Q: The target is a bacterial MoaD/ThiS family protein, with this sequence: MNVKIKLFQDYKQYHDTPEYELELPAGTTAGEIVRQLGIKGPELAYLILILKGKRVYEEYVLQDGDELVFAAPIGGG
The binder is a nanobody, and it starts as: QVQLQESGGGLVQPGGSLRLSCAASGTIADIDVLGWYRQAPGKERELVASIFKNGNTLYAESVEGRFTISRDNVKNTLYLQMNSLKPEDTAMYYCRDQDRKSWGQGTQVTVSS

Predicted starting complex, target first:
Amino acid sequence: MNVKIKLFQDYKQYHDTPEYELELPAGTTAGEIVRQLGIKGPELAYLILILKGKRVYEEYVLQDGDELVFAAPIGGG
Amino acid sequence: QVQLQESGGGLVQPGGSLRLSCAASGTIADIDVLGWYRQAPGKERELVASIFKNGNTLYAESVEGRFTISRDNVKNTLYLQMNSLKPEDTAMYYCRDQDRKSWGQGTQVTVSS
Repeated sequence: MNVKIKLFQDYKQYHDTPEYELELPAGTTAGEIVRQLGIKGPELAYLILILKGKRVYEEYVLQDGDELVFAAPIGGG
Repeated sequence: QVQLQESGGGLVQPGGSLRLSCAASGTIADIDVLGWYRQAPGKERELVASIFKNGNTLYAESVEGRFTISRDNVKNTLYLQMNSLKPEDTAMYYCRDQDRKSWGQGTQVTVSS
């Protein structure tokens, strides 16, 4: 299956481009992508995963055509 | 342009094991994502295992715990160790660089009692 990954803010450090497509095995969860990218420490603690404008969690099973957004809470600035 | 050639398929009984090989014509160390795909008769091709440049792996739920993808960057070879094979694993197996559109001829795996 194919998904689009979008990395915002400090999450851009985990890939050469902030947006890219990835072909994944069926049954891959959002949490497996977090682990594949190696996100740790404060970035992991603040991480919000967003799909279709709603927050999803690591157990979410990705579907073909999904767009998974990695972001942190907006600090008032 | 790196060419990939699959080998190691065969006929095996349920519960058996096979190791597939994917020989590259050039360097694979810099390829971002390498994968093993399979296509059973009457079905679309599916990605069953991926290995990333950083060494991390992902597996389809149907094969997790039974299949292991690995690569040897010195020999420029990708492997798929397949254990506890089931009849539903019967398919043509292909290795592929995800950045490329082309497919090889594949190697047939048949699991039958």
Where do the two meet?

A: The site runs from a target strand (L22 to L24) through a loop (P25 to T28) to a helix carrying E32 and Q36. From the binder's framework, Y37 hydrogen-bonds to target E23, L47 lies against E23 to P25, and E61 pairs backbone to backbone with A26. Its CDR2 residues F52, N54, N56 and L58 mostly face the helix, while R96 and Q98 in CDR3 engage E23. Numbering is sequential along each chain, with no antibody scheme.

All structures and binding effects here are computed, not measured. Each design is compared with the parent sequence, the best one so far.

Q: Binder F52 rests against target L22 and Q36. Could F52L weaken the interaction?

A: Yes, it is predicted to. The leucine keeps Q36 but trades L22 for target L37. New contacts form elsewhere, yet binder Y37 and L47 stop packing against E23, and the backbone bond to A26 goes. The smaller side chain probably lets the binder settle differently.

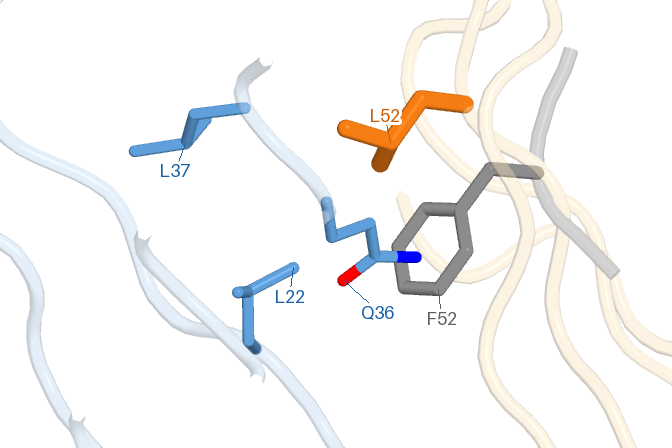
F52L, with the old side chain in gray, the new one in orange, and target L22, Q36 and L37 in blue. Each close-up shows one of several predicted models, with close polar atoms joined by dashes; the text goes by what most predictions agree on, which may be fewer bonds.

Q: Binder N56 touches target Q36 and hydrogen-bonds to its backbone. Would N56D outcompete the parent sequence?

A: No, it would plausibly lose by a wide margin, and no reliable complex is predicted. Aspartate cannot donate a hydrogen bond to a backbone carbonyl, which may explain it.

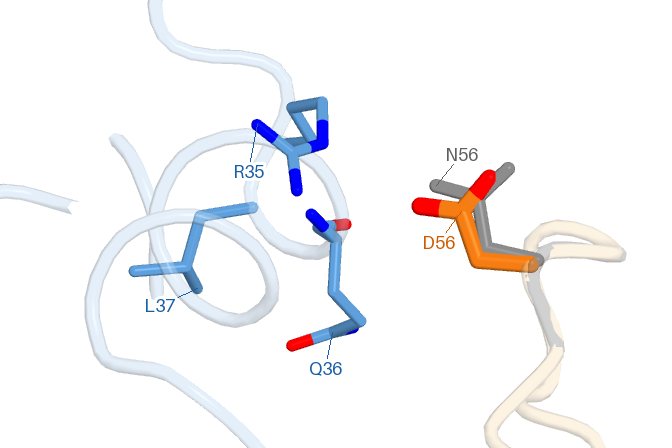
N56D overlaid on the parent's pose, with target R35, Q36 and L37.

Q: In the binder, L58 sits on target P25 and E32, and Y59 only grazes P25. Is L58I+Y59L expected to increase affinity?

A: Yes, an increase is expected, and this becomes the parent sequence. I58 adds target T28, L59 still just grazes P25, and binder E64 no longer sits close to the like-charged E32. A better fit or less repulsion could be responsible, though this design cannot separate the two swaps.

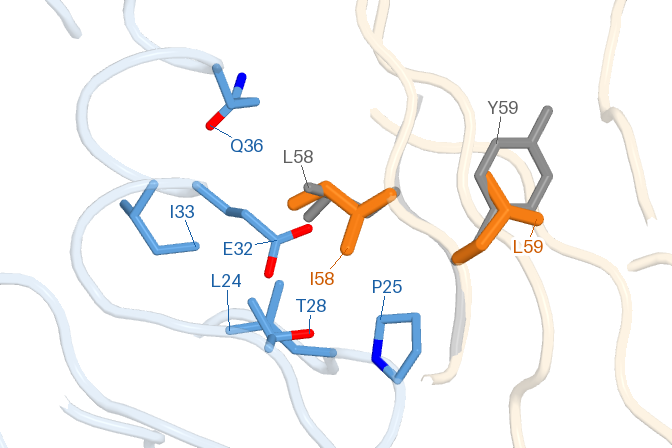
L58I+Y59L, with target P25, T28 and E32.

Q: Binder F52 spans target L22 and Q36, and I58 covers P25, T28 and E32. Could F52S+I58P boost binding?

A: No, predicted binding drops sharply, with no dependable pose. Serine removes a broad nonpolar surface and proline may distort the binder's strand, so either could be at fault.

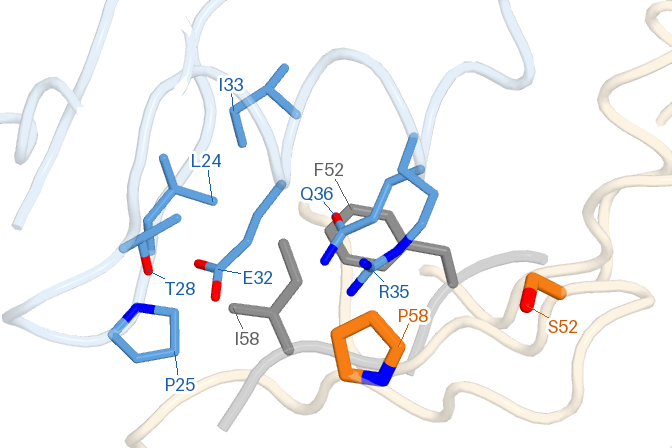
F52S+I58P, with target P25, T28, E32 and Q36.

Q: Take I58L+Q98R, where binder I58 covers target P25, T28 and E32, and Q98 touches E23 and hydrogen-bonds to its backbone. Does this design hold on more tightly?

A: Seemingly not; its predicted grip loosens greatly and its placement is uncertain. Arginine might look suited to a glutamate, but it may be too long to keep the backbone bond. Its effect is entangled with that of I58L.

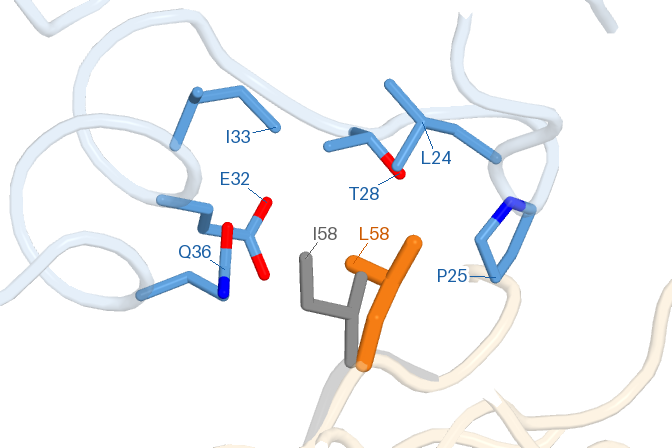
I58L overlaid on the parent's pose, with target P25, T28 and E32.

Q: Binder S50 skims target E23 and P25, while F52 lies on L22 and Q36. What's the verdict on S50T+F52P?

A: Unfavorable: much weaker predicted binding. T50 hydrogen-bonds to Q36 and P52 still touches it, while binder D32 and V33 reach target H15 and L22. However, binder N54, N56 and E61 all lose their bonds to the target backbone, which the new contacts apparently cannot replace.

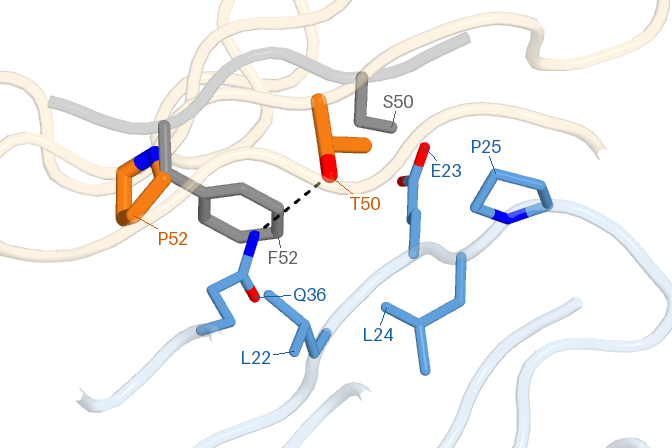
S50T+F52P, with target L22, E23, P25 and Q36.

Q: Binder S50 has little contact with target E23 and P25, and N54 bonds to the Q36 backbone. Could S50D+N54L weaken the interaction?

A: Yes, the prediction is far weaker, without a trustworthy pose. Aspartate would put negative charge near E23, and leucine's side chain cannot hydrogen-bond; both may contribute.

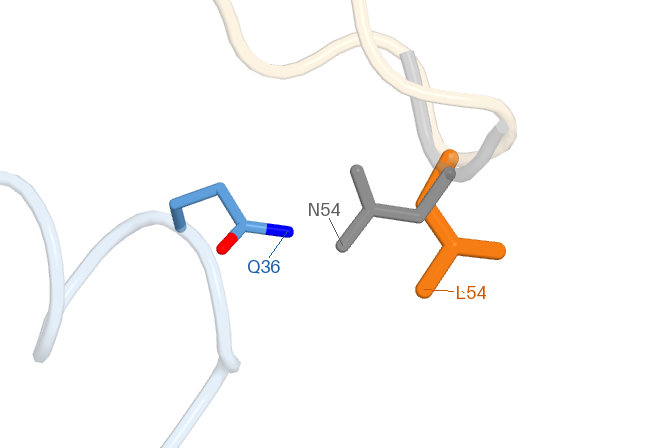
N54L overlaid on the parent's pose, with target Q36.

Q: In the current parent, N56 touches target Q36 and bonds to the backbone of both R35 and Q36, while I58 covers P25, T28 and E32. Would N56S+I58L outcompete it?

A: Yes, it is predicted to, and both swaps enter the parent sequence. S56 gives up R35 but hydrogen-bonds to both the backbone and the side chain of Q36. L58 touches the same three residues as before. The short hydroxyl side chain may suit Q36, although the swaps arrive together.

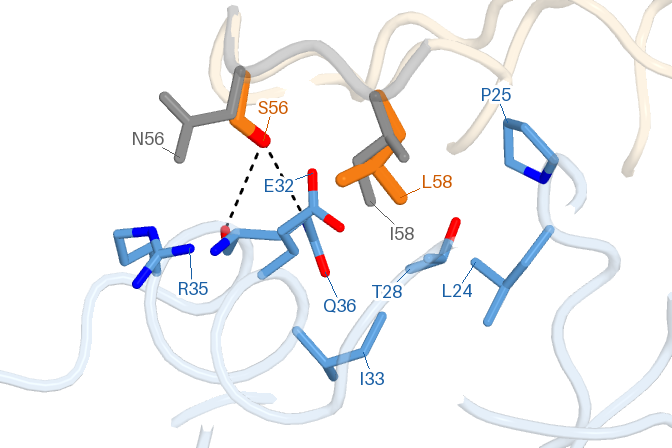
N56S+I58L, with target P25, T28, E32, R35 and Q36.

Q: Binder L58 now occupies the patch formed by target P25, T28 and E32. Is L58N expected to increase affinity?

A: No; a large decrease is expected, and the binder finds no convincing position. Asparagine is about leucine's size, so its polarity is the likely problem beside the proline ring.

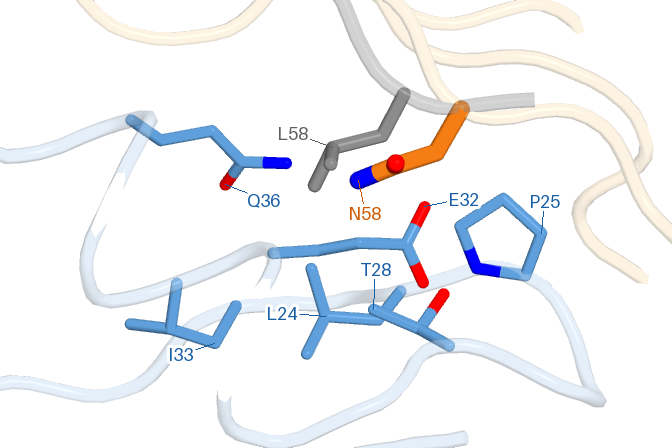
L58N, with target P25, T28 and E32.

Q: Could L58Y, on that same patch, boost binding?

A: No, modelled binding falls steeply and the pose is unreliable. Tyrosine offers plenty of nonpolar surface, but its ring may be too bulky for the space between the target's loop and helix.

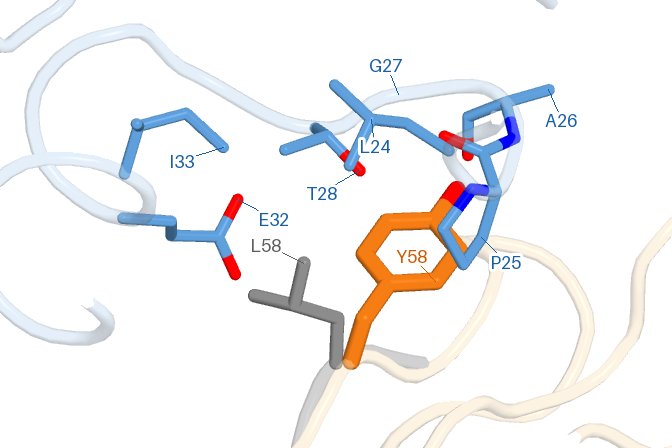
L58Y overlaid on the parent's pose, with target P25, A26, T28 and E32.

Q: Binder N54 and Q98 bond to the target backbone at Q36 and E23, respectively. Does N54H+Q98H hold on more tightly?

A: Seemingly not; the computed grip is far looser, with no settled arrangement. Histidine can hydrogen-bond, but its rigid ring may miss the geometry of either amide.

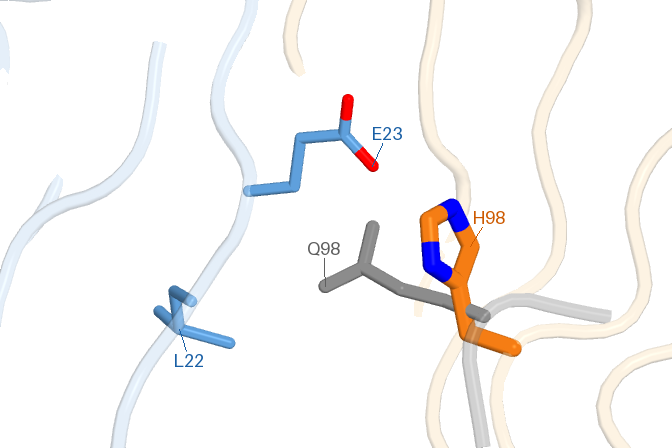
Q98H overlaid on the parent's pose, with target L22 and E23.

Q: Binder F52 contacts target L22 and Q36, and L59 brushes P25. What's the verdict on F52D+L59A?

A: Unfavorable: predicted binding is much weaker, and no credible complex emerges. A charge in place of the ring is probably costly beside L22, though the alanine may contribute too.

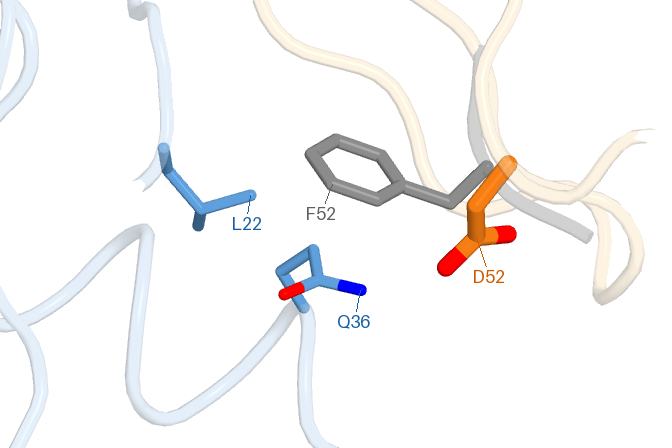
F52D overlaid on the parent's pose, with target L22 and Q36.

Q: Could L58E, replacing the binder leucine on target P25, T28 and E32, weaken the interaction?

A: Yes, severely, according to the prediction, which gives no firm pose. Glutamate would both shed nonpolar contact and bring a like charge toward E32.

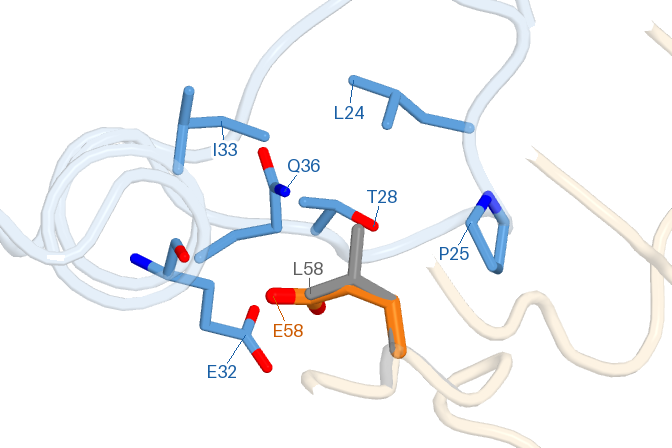
L58E, with target P25, T28 and E32.

Q: Binder S50 lightly touches target E23 and P25, and L59 lightly touches P25. Would S50G+L59I outcompete the parent sequence?

A: No, it is predicted to lose badly, with its placement unresolved. Such sparse contacts don't explain the loss; these residues might help shape CDR2.

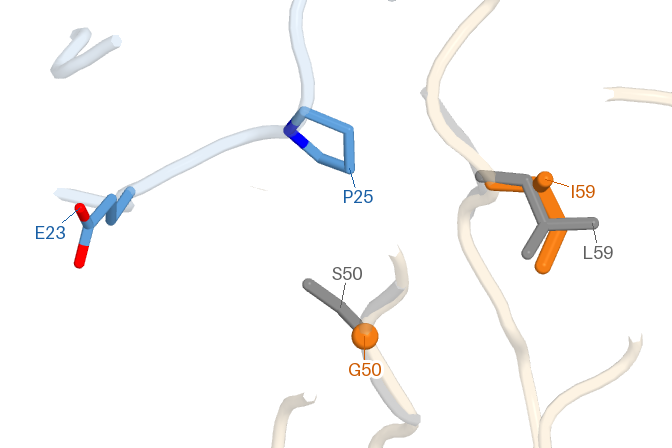
S50G+L59I overlaid on the parent's pose, with target E23 and P25.

Q: With binder S50 at the edge of target E23 and P25, and L58 on P25, T28 and E32, is S50N+L58R expected to increase affinity?

A: No; a large decrease is expected, with no dependable pose. Arginine could in principle pair with E32, but it may fit the nonpolar part of the patch poorly. The asparagine could also crowd its neighbors.

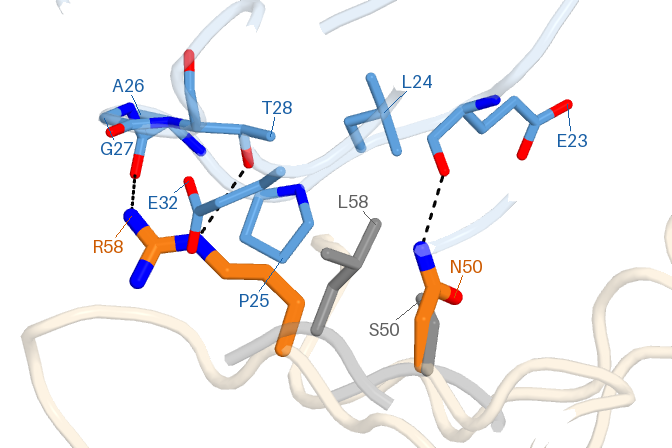
S50N+L58R, with target E23, P25, T28 and E32.

Q: Binder Q98 lies against target E23 and bonds to its backbone. Could Q98L boost binding?

A: No, predicted binding is greatly reduced and the complex is poorly defined. Leucine has similar bulk but no amide, which suggests that the hydrogen bond matters.

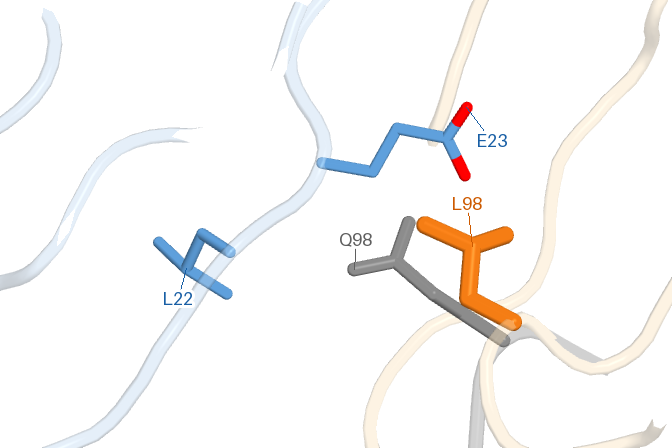
Q98L overlaid on the parent's pose, with target L22 and E23.

Q: F52N+Q98N replaces the binder's ring on target L22 and Q36, along with its glutamine on E23. Does it hold on more tightly?

A: Seemingly not; the modelled grip loosens drastically, leaving no clear pose. N98 keeps an amide but may fall short of the backbone, while N52 gives up nonpolar surface. Either could account for it.

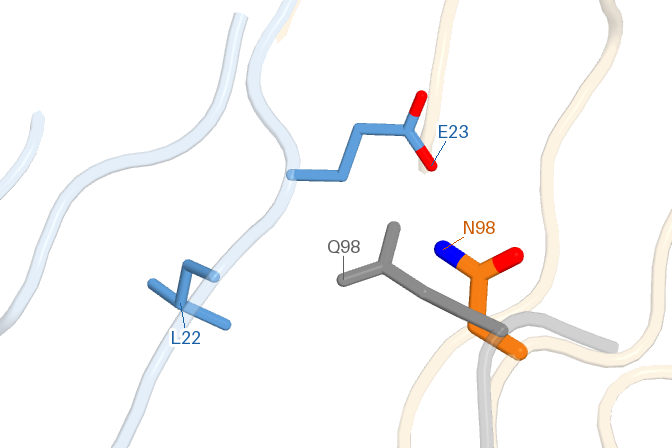
Q98N overlaid on the parent's pose, with target L22 and E23.

Q: What's the verdict on L58I alone, where the binder's leucine touches target P25, T28 and E32?

A: Favorable: stronger predicted binding, making this the parent sequence. I58 keeps P25 and T28 and exchanges E32 for Q36. Branching nearer the backbone probably fits this space better. Since isoleucine beats leucine here, the earlier gain from N56S+I58L most likely comes from the serine.

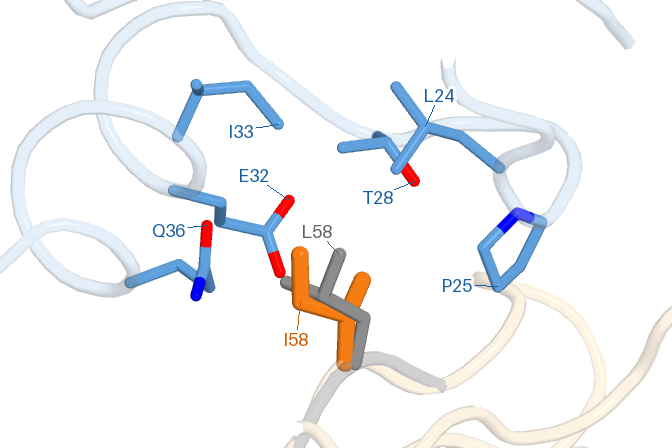
L58I, with target P25, T28, E32 and Q36.

Q: Binder F52 still bridges target L22 and Q36. Could F52P alone weaken the interaction?

A: Yes, it is predicted to weaken it greatly, and no reliable pose remains. Proline probably cannot span that gap, and it may also strain the CDR2 backbone.

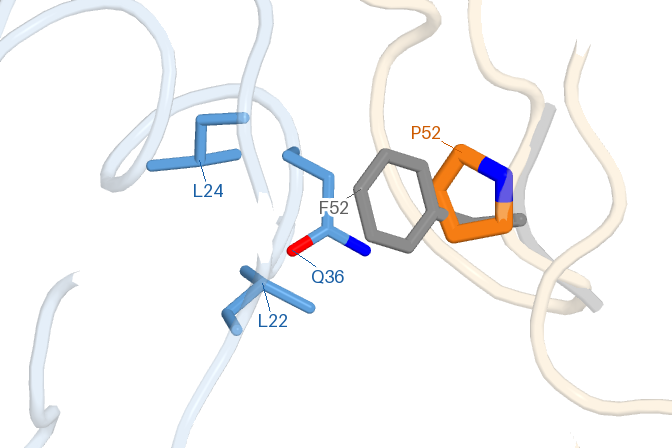
F52P overlaid on the parent's pose, with target L22, L24 and Q36.

Q: Which design comes out best overall?

A: The one carrying N56S+L58I+Y59L: QVQLQESGGGLVQPGGSLRLSCAASGTIADIDVLGWYRQAPGKERELVASIFKNGSTILAESVEGRFTISRDNVKNTLYLQMNSLKPEDTAMYYCRDQDRKSWGQGTQVTVSS

It is predicted to bind far better than the starting nanobody, with a confidently modelled interface. Y59L is never tested alone, so its share is unknown. Binder R96 no longer forms its salt bridge with target E23, and E64 is again near E32, so neither charge pairing explains the overall gain.

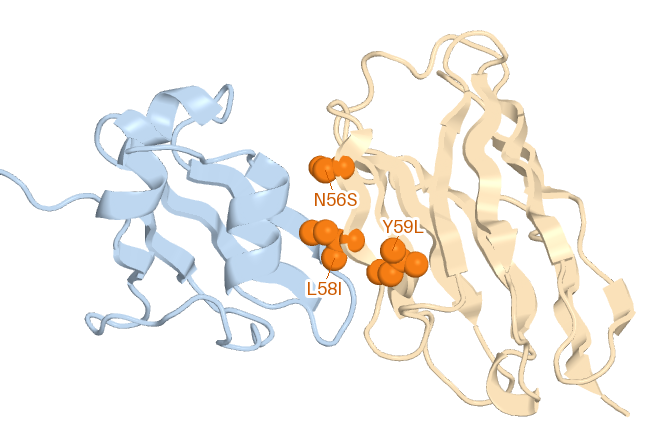
The final complex, with the target in pale blue, the binder in pale orange, and side chains that differ from the start as orange spheres.

Q: What does this target want from a binder?

A: The predictions favor two nonpolar contacts surrounded by hydrogen bonds to the target's backbone. Binder position 52 does best with phenylalanine across target L22 and Q36. Position 58 prefers a medium aliphatic side chain on P25 and T28, with isoleucine ahead of leucine. Position 56 favors a small, neutral hydrogen-bond donor, serine, at Q36, and position 98 favors glutamine at the E23 backbone.

The best design also retains the framework contacts of Y37, L47 and E61, which go untested, along with S50 and N54, whose replacements fare poorly but only ever come paired with other swaps. The predictions argue against shrinking F52, putting polar, charged or bulky residues at 58, placing aspartate at 56, and giving up the amide at 98.